# Designing a nanobody against nucleoside triphosphatase YtkD

Target, YtkD from Bacillales: MTEKTFQDFYQNQVYFSTDDHPYGSDPRHVWVITRHKGDWLLTKHRSRGMEFPGGKVEAGETAEQAAVREVYEETGGIVRDIHYIGQYRVEGRKETVIKNVYFADVPEVEKKDNYHETRGPRFVQKLPGRIRGHRGYSFIMKDDVLPLSLAEVARRFPEGSAKMRGS

Starting nanobody, numbered sequentially rather than by an antibody scheme: EVQLQASGGGLVQPGGSLRLSCAASGITRRIGLMSWYRQAPGKQREVVATIRSDGGINYQDSVEGRFTISRDMAKNTVYLQMNSLKPEDTAVYFCNAVVDYNFGEEYWGQGTQVTVSS

Computed backbone of the complex, before any changes:
């Protein structure tokens, strides 16, 4: 069990792990590291800026179902396989929130008329080296959850590995 | 706790200008972002402009180049300078502050009416 601790953009204490759901089975939110044909697949949130897709788990759905739904809603990405990467908990002043991180290679991206809270997909060949100072990027991208998650994705799903799951 | 007071609405002719203000009080933590939303009769509320505590700014496409969001950190106040107003800009304008998205900690001000008509 390797746990990392750090503060998020809001100065909350965060506990992150790549172990299997160490903080609980009922995350409030999901966040999905998405890749399309070698590019990172982000969305441009109408108020937060550039970010990987994600959102709240709704009543009656699993965290994985929420992750698949959010990728489609915010980017048009059609997820066929989704992979658990890790879990983190954010300790606020009044409560604690648990969030799941997933990874998906997204082979197909559908153009939609409505992307809900976002302006739709953005394809990024290389993320900025200094995201924390980048005014175009969301707070969600500006703590150690991102680099820790990307390190796990790189370890398990090397770039260019549009793995032939059904081939 | 945090309270938002929006003002500056009014009646203006097409091509005119208005400046909206939103003053935040009761601040005990840094506000992560502040936004202006608008809601026209029979329409869904939509985000118009956002300014984030890291200096990031976003505009709705229909207002970019005409509207400017800015802030006065000393006064905890956010402004929306609205130029080249069109009848389509007629709506109730609301300010919004998100202190922490992780916990849904956000606040809404009361609306201020903007009417653009000849």
């Amino acid at each position: 069990m390797t746990e990392k601790t750090f503060q998020d953009f809001y100065q909350n204490q965060v506990y992150f792990s790549t172990d299997d759901h160490p903080y609980g089975s009922d995350p409030r939110h999901v966040w999905v590291i998405t890749r399309h044909k070698g590019d990172w697949l982000l969305t441009k949130h109408r108020s937060r800026g550039m970010e990987f897709p994600g959102g709240k788990v709704e009543a009656g759905e699993t965290a994985e179902q929420a992750a698949v739904r959010e990728v489609y809603e915010e980017t048009g990405g059609i997820v066929r396989d989704i992979h658990y990467i890790g879990q983190y908990r954010v300790e606020g002043r009044k409560e604690t929130v648990i969030k799941n991180v997933y990874f998906a290679d997204v082979p197909e991206v559908e153009k939609k008329d409505n992307y809900h809270e976002t302006r739709g997909p953005r394809f990024v060949q290389k993320l900025p080296g200094r995201i924390r100072g980048h005014r175009g990027y969301s707070f969600i991208m500006k703590d150690d959850v991102l680099p820790l998650s990307l390190a796990e994705v790189a370890r398990r799903f090397p770039e260019g590995s549009a793995k032939m799951r059904g081939s | 706790e945090v309270q938002l007071q929006a003002s500056g609405g009014g009646l203006v002719q097409p091509g005119g200008s208005l400046r909206l203000s939103c003053a935040a009080s009761g601040i005990t933590r840094r506000i992560g972002l502040m936004s202006w939303y608008r809601q026209a009769p029979g329409k869904q509320r939509e985000v118009v402009a956002t300014i984030r505590s890291d200096g990031g700014i976003n505009y709705q496409d229909s207002v970019e180049g005409r509207f400017t969001i800015s802030r006065d950190m000393a006064k905890n106040t956010v402004y929306l300078q609205m130029n080249s107003l069109k009848p389509e800009d007629t709506a109730v304008y609301f300010c919004n502050a998100v202190v922490d998205y992780n916990f849904g900690e956000e606040y809404w001000g009361q609306g201020t009416q903007v009417t653009v008509s000849s």

All structures and binding outcomes here are computer predictions, not measurements.

## CDR2 and its neighboring loops

How should a variant with the swaps T50N and R52L rank against the starting design? Far below it in predicted binding. In the original CDR2, Thr50 rests against target Ser47, while Arg52 hydrogen-bonds to the target backbone at Ser47, Arg48 and Arg135 and lies against Arg48 and Phe139. The variant cannot be placed reliably, and the effects of the two swaps cannot be separated.

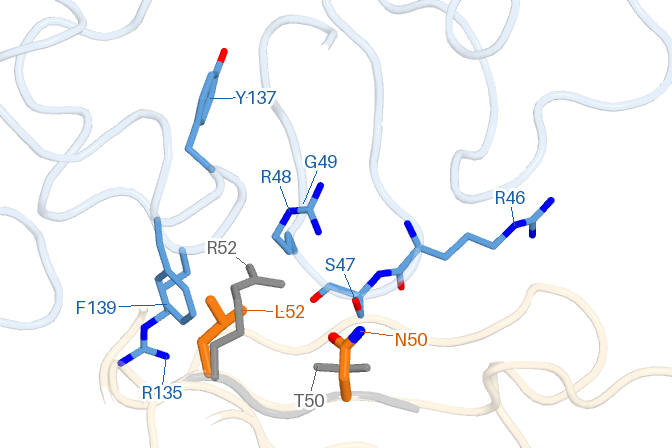
R52L and T50N overlaid on the earlier pose, with old side chains gray, new ones orange and target residues, including Ser47, Arg48, Arg135 and Phe139, blue. In every panel, a dashed line is a polar contact in that particular model; the text follows the consensus of the predictions, so the two can differ.

Is it true that G32P with N102Q would impair recognition of the target? No, predicted recognition improves. In CDR1, Gly32 only grazes the target, whereas proline nestles against its aromatic Phe9, Tyr10 and Phe139. In CDR3, Gln102 keeps asparagine's hydrogen bonds to target Asp8 and Lys99 and its contact with Val90, and also reaches Tyr10. Either swap could supply the gain. Both carry forward into the parent, the best design so far, on which each round builds.

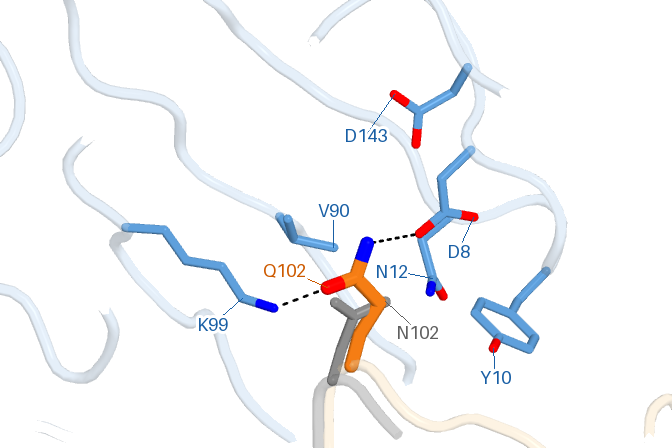
N102Q with target Asp8, Tyr10, Val90 and Lys99.

What is the verdict on D100S: a help, a hindrance or neither? A large hindrance to predicted binding. Asp100 in CDR3 lies against target Tyr10 and hydrogen-bonds to Asn12, while the shorter serine hardly reaches either. The binder's Pro32 also loses target Phe9, though these losses need not be the cause.

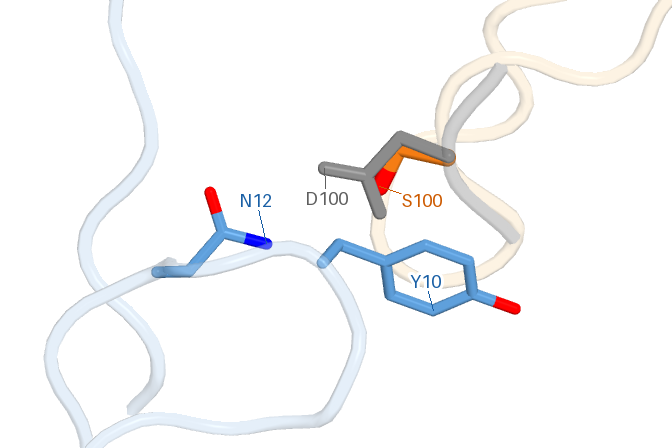
D100S beside target Tyr10 and Asn12.

Does R52D help or hurt? It hurts predicted binding badly. The parent's Arg52 bonds to the target backbone at Arg48 and Tyr137 and leans on Phe139. Aspartate might seem a better neighbor for target Lys142, but it holds no lasting contact, and the binder's Thr50 and Tyr59 lose contacts too. Arginine's reach and ability to donate hydrogen bonds probably outweigh the nearby like charge.

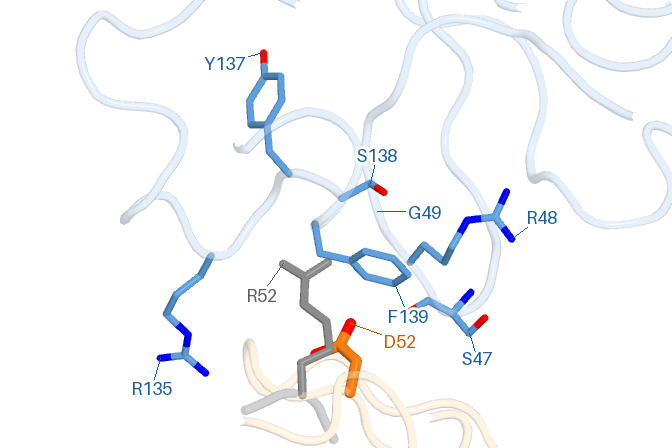
R52D with target Ser47, Arg48, Tyr137 and Phe139.

Is D54R with G56E enhancing, neutral or detrimental for affinity? Strongly detrimental, by prediction. Asp54 in CDR2 forms a salt bridge with target Lys142 and touches Arg135 and Phe139, while the binder's Gly56 only brushes Arg135. The variant has no dependable pose. Arginine may be repelled by this positive patch, but the glutamate could also contribute.

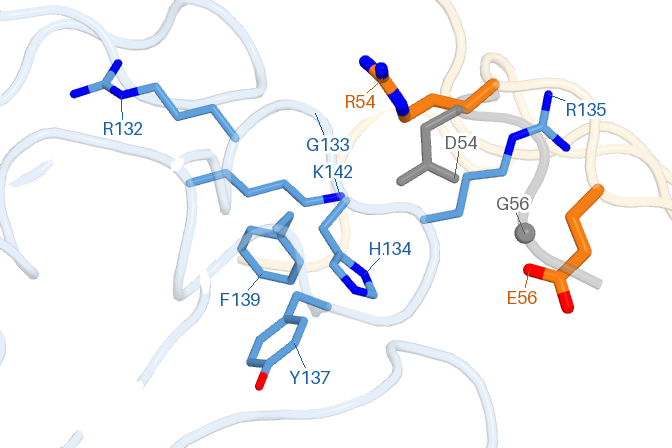
D54R and G56E near target Arg135, Phe139 and Lys142.

Where should D100Y rank against the parent? About level in predicted binding, so the parent stays. Tyrosine gives up aspartate's contacts with target Tyr10 and Asn12 and finds no stable replacement, while the binder's Leu33 and Arg52 gain packing against target Arg48. Aspartate's contacts therefore seem dispensable, and the contacts do not clearly explain why tyrosine is tolerated when serine is not.

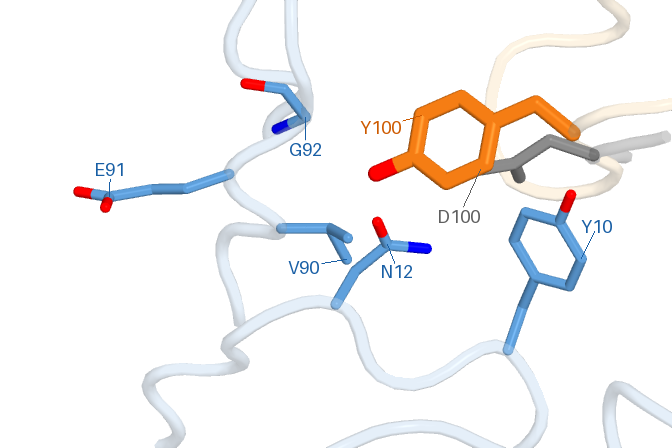
D100Y with target Tyr10, Asn12 and Val90.

## CDR1 and the surrounding contacts

Would R30K with D54P impair recognition? Yes, predicted recognition suffers greatly. Arg30 in CDR1 only skims target Phe9, and lysine makes no consistent contact. Pro54 in CDR2 touches that same Phe9 but gives up aspartate's contacts with target Arg135 and Phe139 and the salt bridge to Lys142. The lost bridge is the likelier cause, although this round does not isolate it.

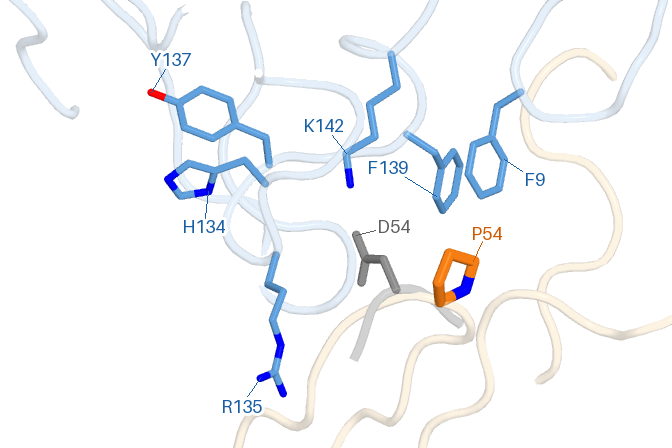
D54P near target Phe9, Arg135, Phe139 and Lys142.

Is L33M a help, a hindrance or neither? A help to predicted binding. Leu33 in CDR1 touches target Ser47, and methionine extends that contact to Arg48. Its longer, flexible chain plausibly fits better along this loop. The binder's Arg52 also shifts its bonds from the target backbone at Arg48 and Tyr137 to Ser47 and Arg135, and no longer sits close to Lys142. L33M joins the parent.

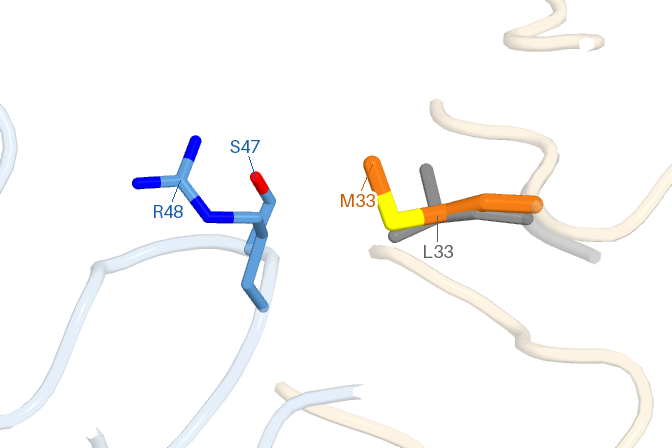
L33M beside target Ser47 and Arg48.

Does S53W with Q102Y help or hurt? It hurts modelled binding severely. Ser53 in CDR2 scarcely meets target Phe9 and Phe139, whereas tryptophan settles against Phe9. The binder's Tyr102 lies against target Tyr10 and Lys99 but lacks glutamine's hydrogen bonds to Asp8 and Lys99. Aromatic packing may be poor compensation for those bonds, or the tryptophan may be too bulky.

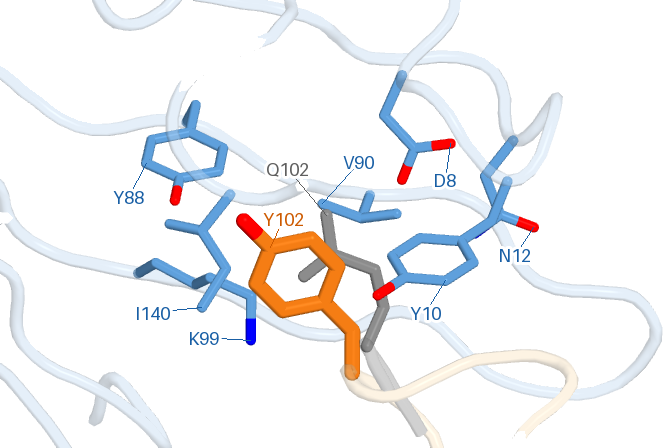
Q102Y with target Asp8, Tyr10, Val90 and Lys99.

How is R29K best classified: enhancing, neutral or detrimental? Neutral for predicted affinity, and it is not kept. Both arginine and lysine at this CDR1 position put a positive charge near target Arg93, so any repulsion presumably remains.

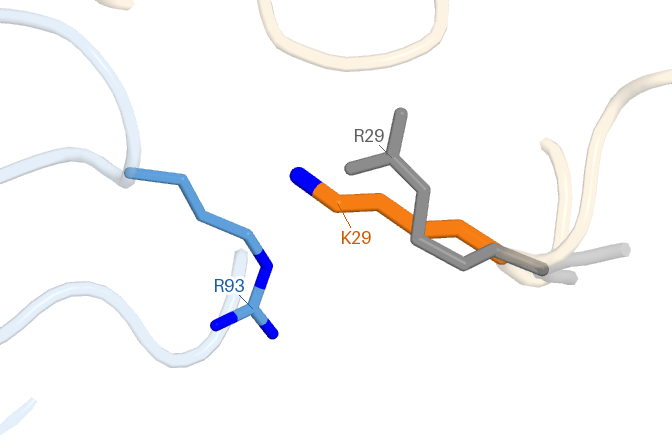
R29K near target Arg93.

## Around the target's Phe139 and Tyr10

How should D54Y rank against the parent? Far below it in predicted binding. The parent's Asp54 touches target Phe139 and pairs with Lys142, while the variant finds no convincing placement. A large, neutral ring probably cannot stand in for a compact negative charge here.

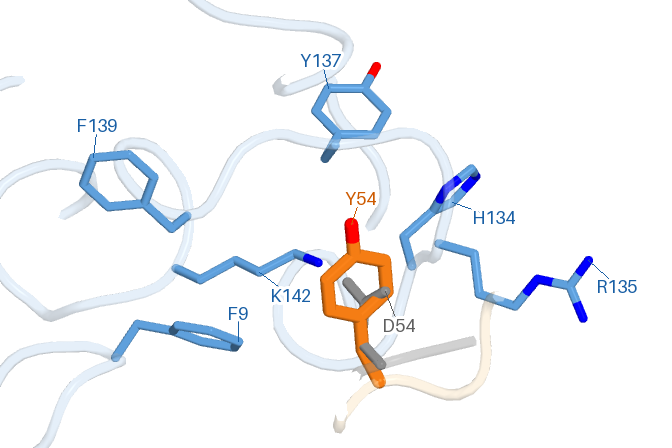
D54Y with target Phe9, Phe139 and Lys142.

Is it true that P32G with Y101G would impair recognition? No, predicted recognition stays about steady. The binder's Pro32 packs against target Tyr10 and Phe139, whereas glycine only grazes Tyr10. In CDR3, Gly101 trades the ring's contacts with target Tyr10 and Arg48 for a hydrogen bond from its own backbone to Tyr10. Neither side chain appears essential, although the swaps could offset each other. The parent is unchanged.

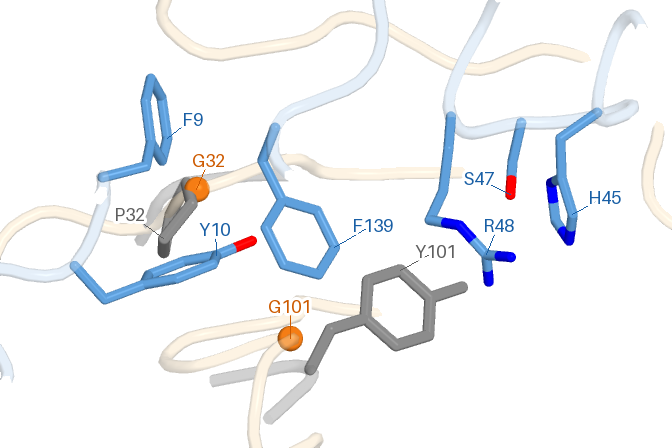
Y101G and P32G with target Tyr10, Arg48 and Phe139.

What is the verdict on D54L? A major hindrance to predicted binding. Leucine is closer than tyrosine to aspartate's size, yet this variant also lacks a reliable pose. That points to the lost charge pairing with target Lys142, more than bulk, as the likely problem.

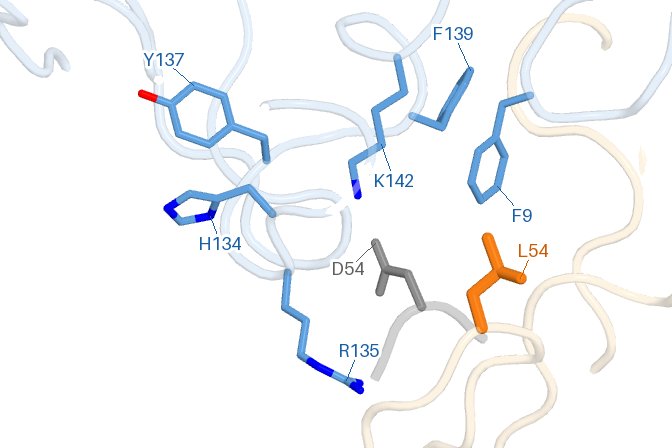
D54L near target Arg135, Phe139 and Lys142.

## Along the target's Ser47 loop

Does M33K with G56D help or hurt? It hurts predicted binding sharply. The parent's Met33 lies along target Ser47 and Arg48, but lysine only brushes Ser47. Binder position 56 hardly meets target Arg135 before or after, and the binder's Val47 and Thr50 lose their hold on target Arg46 and Ser47. A positive charge may suit this arginine-rich loop poorly, though losing glycine's flexibility could matter too.

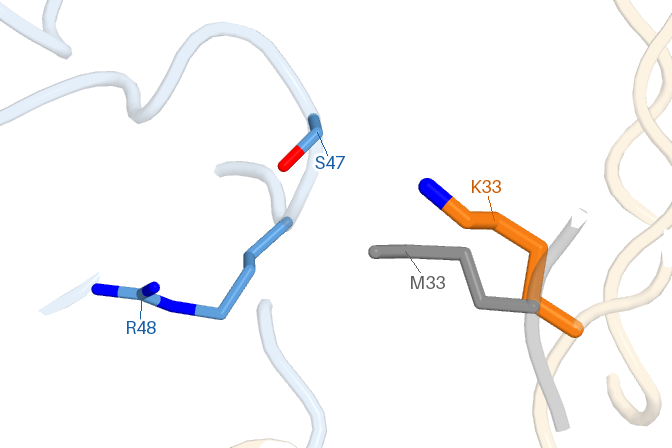
M33K beside target Ser47 and Arg48.

Is S35E with S53Y enhancing, neutral or detrimental? Detrimental to predicted affinity. The binder's Glu35 turns serine's faint contact with target Ser47 into a hydrogen bond, while Tyr53, like serine, only skims target Phe9 and Phe139. Meanwhile, binder Met33 and Val47 lose target Arg48 and Arg46, respectively. The new bond may not repay the lost packing, but neither swap is tested alone.

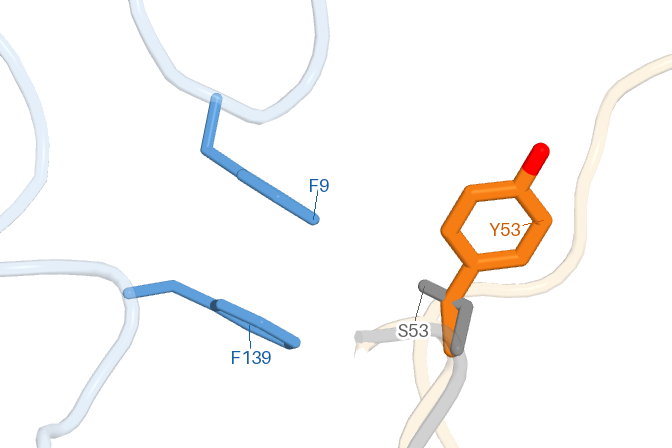
S53Y with target Phe9 and Phe139.

Where should R52L with D100M rank against the parent? Far below it in computed binding. The binder's Leu52 loses arginine's bonds to the target backbone at Ser47 and Arg135 and its packing against Arg48 and Phe139, leaving only glancing contacts. In CDR3, Met100 touches target Asn12 without aspartate's hydrogen bond or its contact with Tyr10. Both positions have been sensitive to a single swap, so either could contribute.

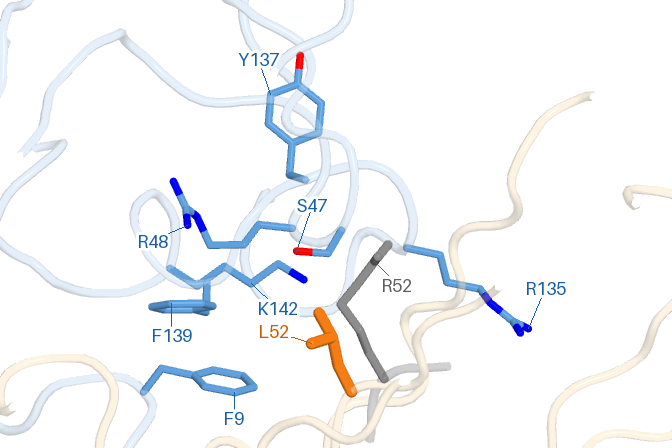
R52L with target Ser47, Arg48, Arg135 and Phe139.

## The whole interface

The best design carries G32P, L33M and N102Q. Its predicted binding is far better than that of the starting design, and its interface is modelled with confidence.

Final nanobody: EVQLQASGGGLVQPGGSLRLSCAASGITRRIPMMSWYRQAPGKQREVVATIRSDGGINYQDSVEGRFTISRDMAKNTVYLQMNSLKPEDTAVYFCNAVVDYQFGEEYWGQGTQVTVSS

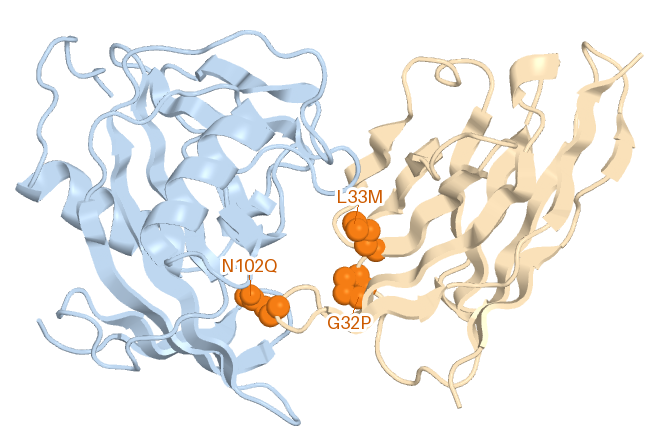
The final complex, with the target pale blue, the binder pale orange and the side chains from G32P, L33M and N102Q as orange spheres.

The predictions most clearly favor keeping Arg52 and Asp54 in CDR2: a long hydrogen-bond donor for the target backbone, and a small acid for target Lys142. Every variant that replaces either fares far worse. In CDR1, they favor flexible, uncharged methionine at position 33, along target Ser47 and Arg48.

Binder Pro32, against target Tyr10 and Phe139, and Gln102, whose amide bonds to target Asp8 and Lys99, are favored as a pair, though the proline may be dispensable. Binder position 100 accepts aspartate or tyrosine, and position 29 arginine or lysine. The binder's Val47 meets target Arg46, its Tyr59 and Asp61 hold target Arg119, and its Phe103 packs around target Val90 and Val97, but no round tests these residues.

The predictions argue against removing the charge at binder position 52 or 54, and against serine at 100. Less certainly, because the swaps come in pairs, they also disfavor lysine at 33, acids at 35 or 56, and large aromatic rings at 53 or 102.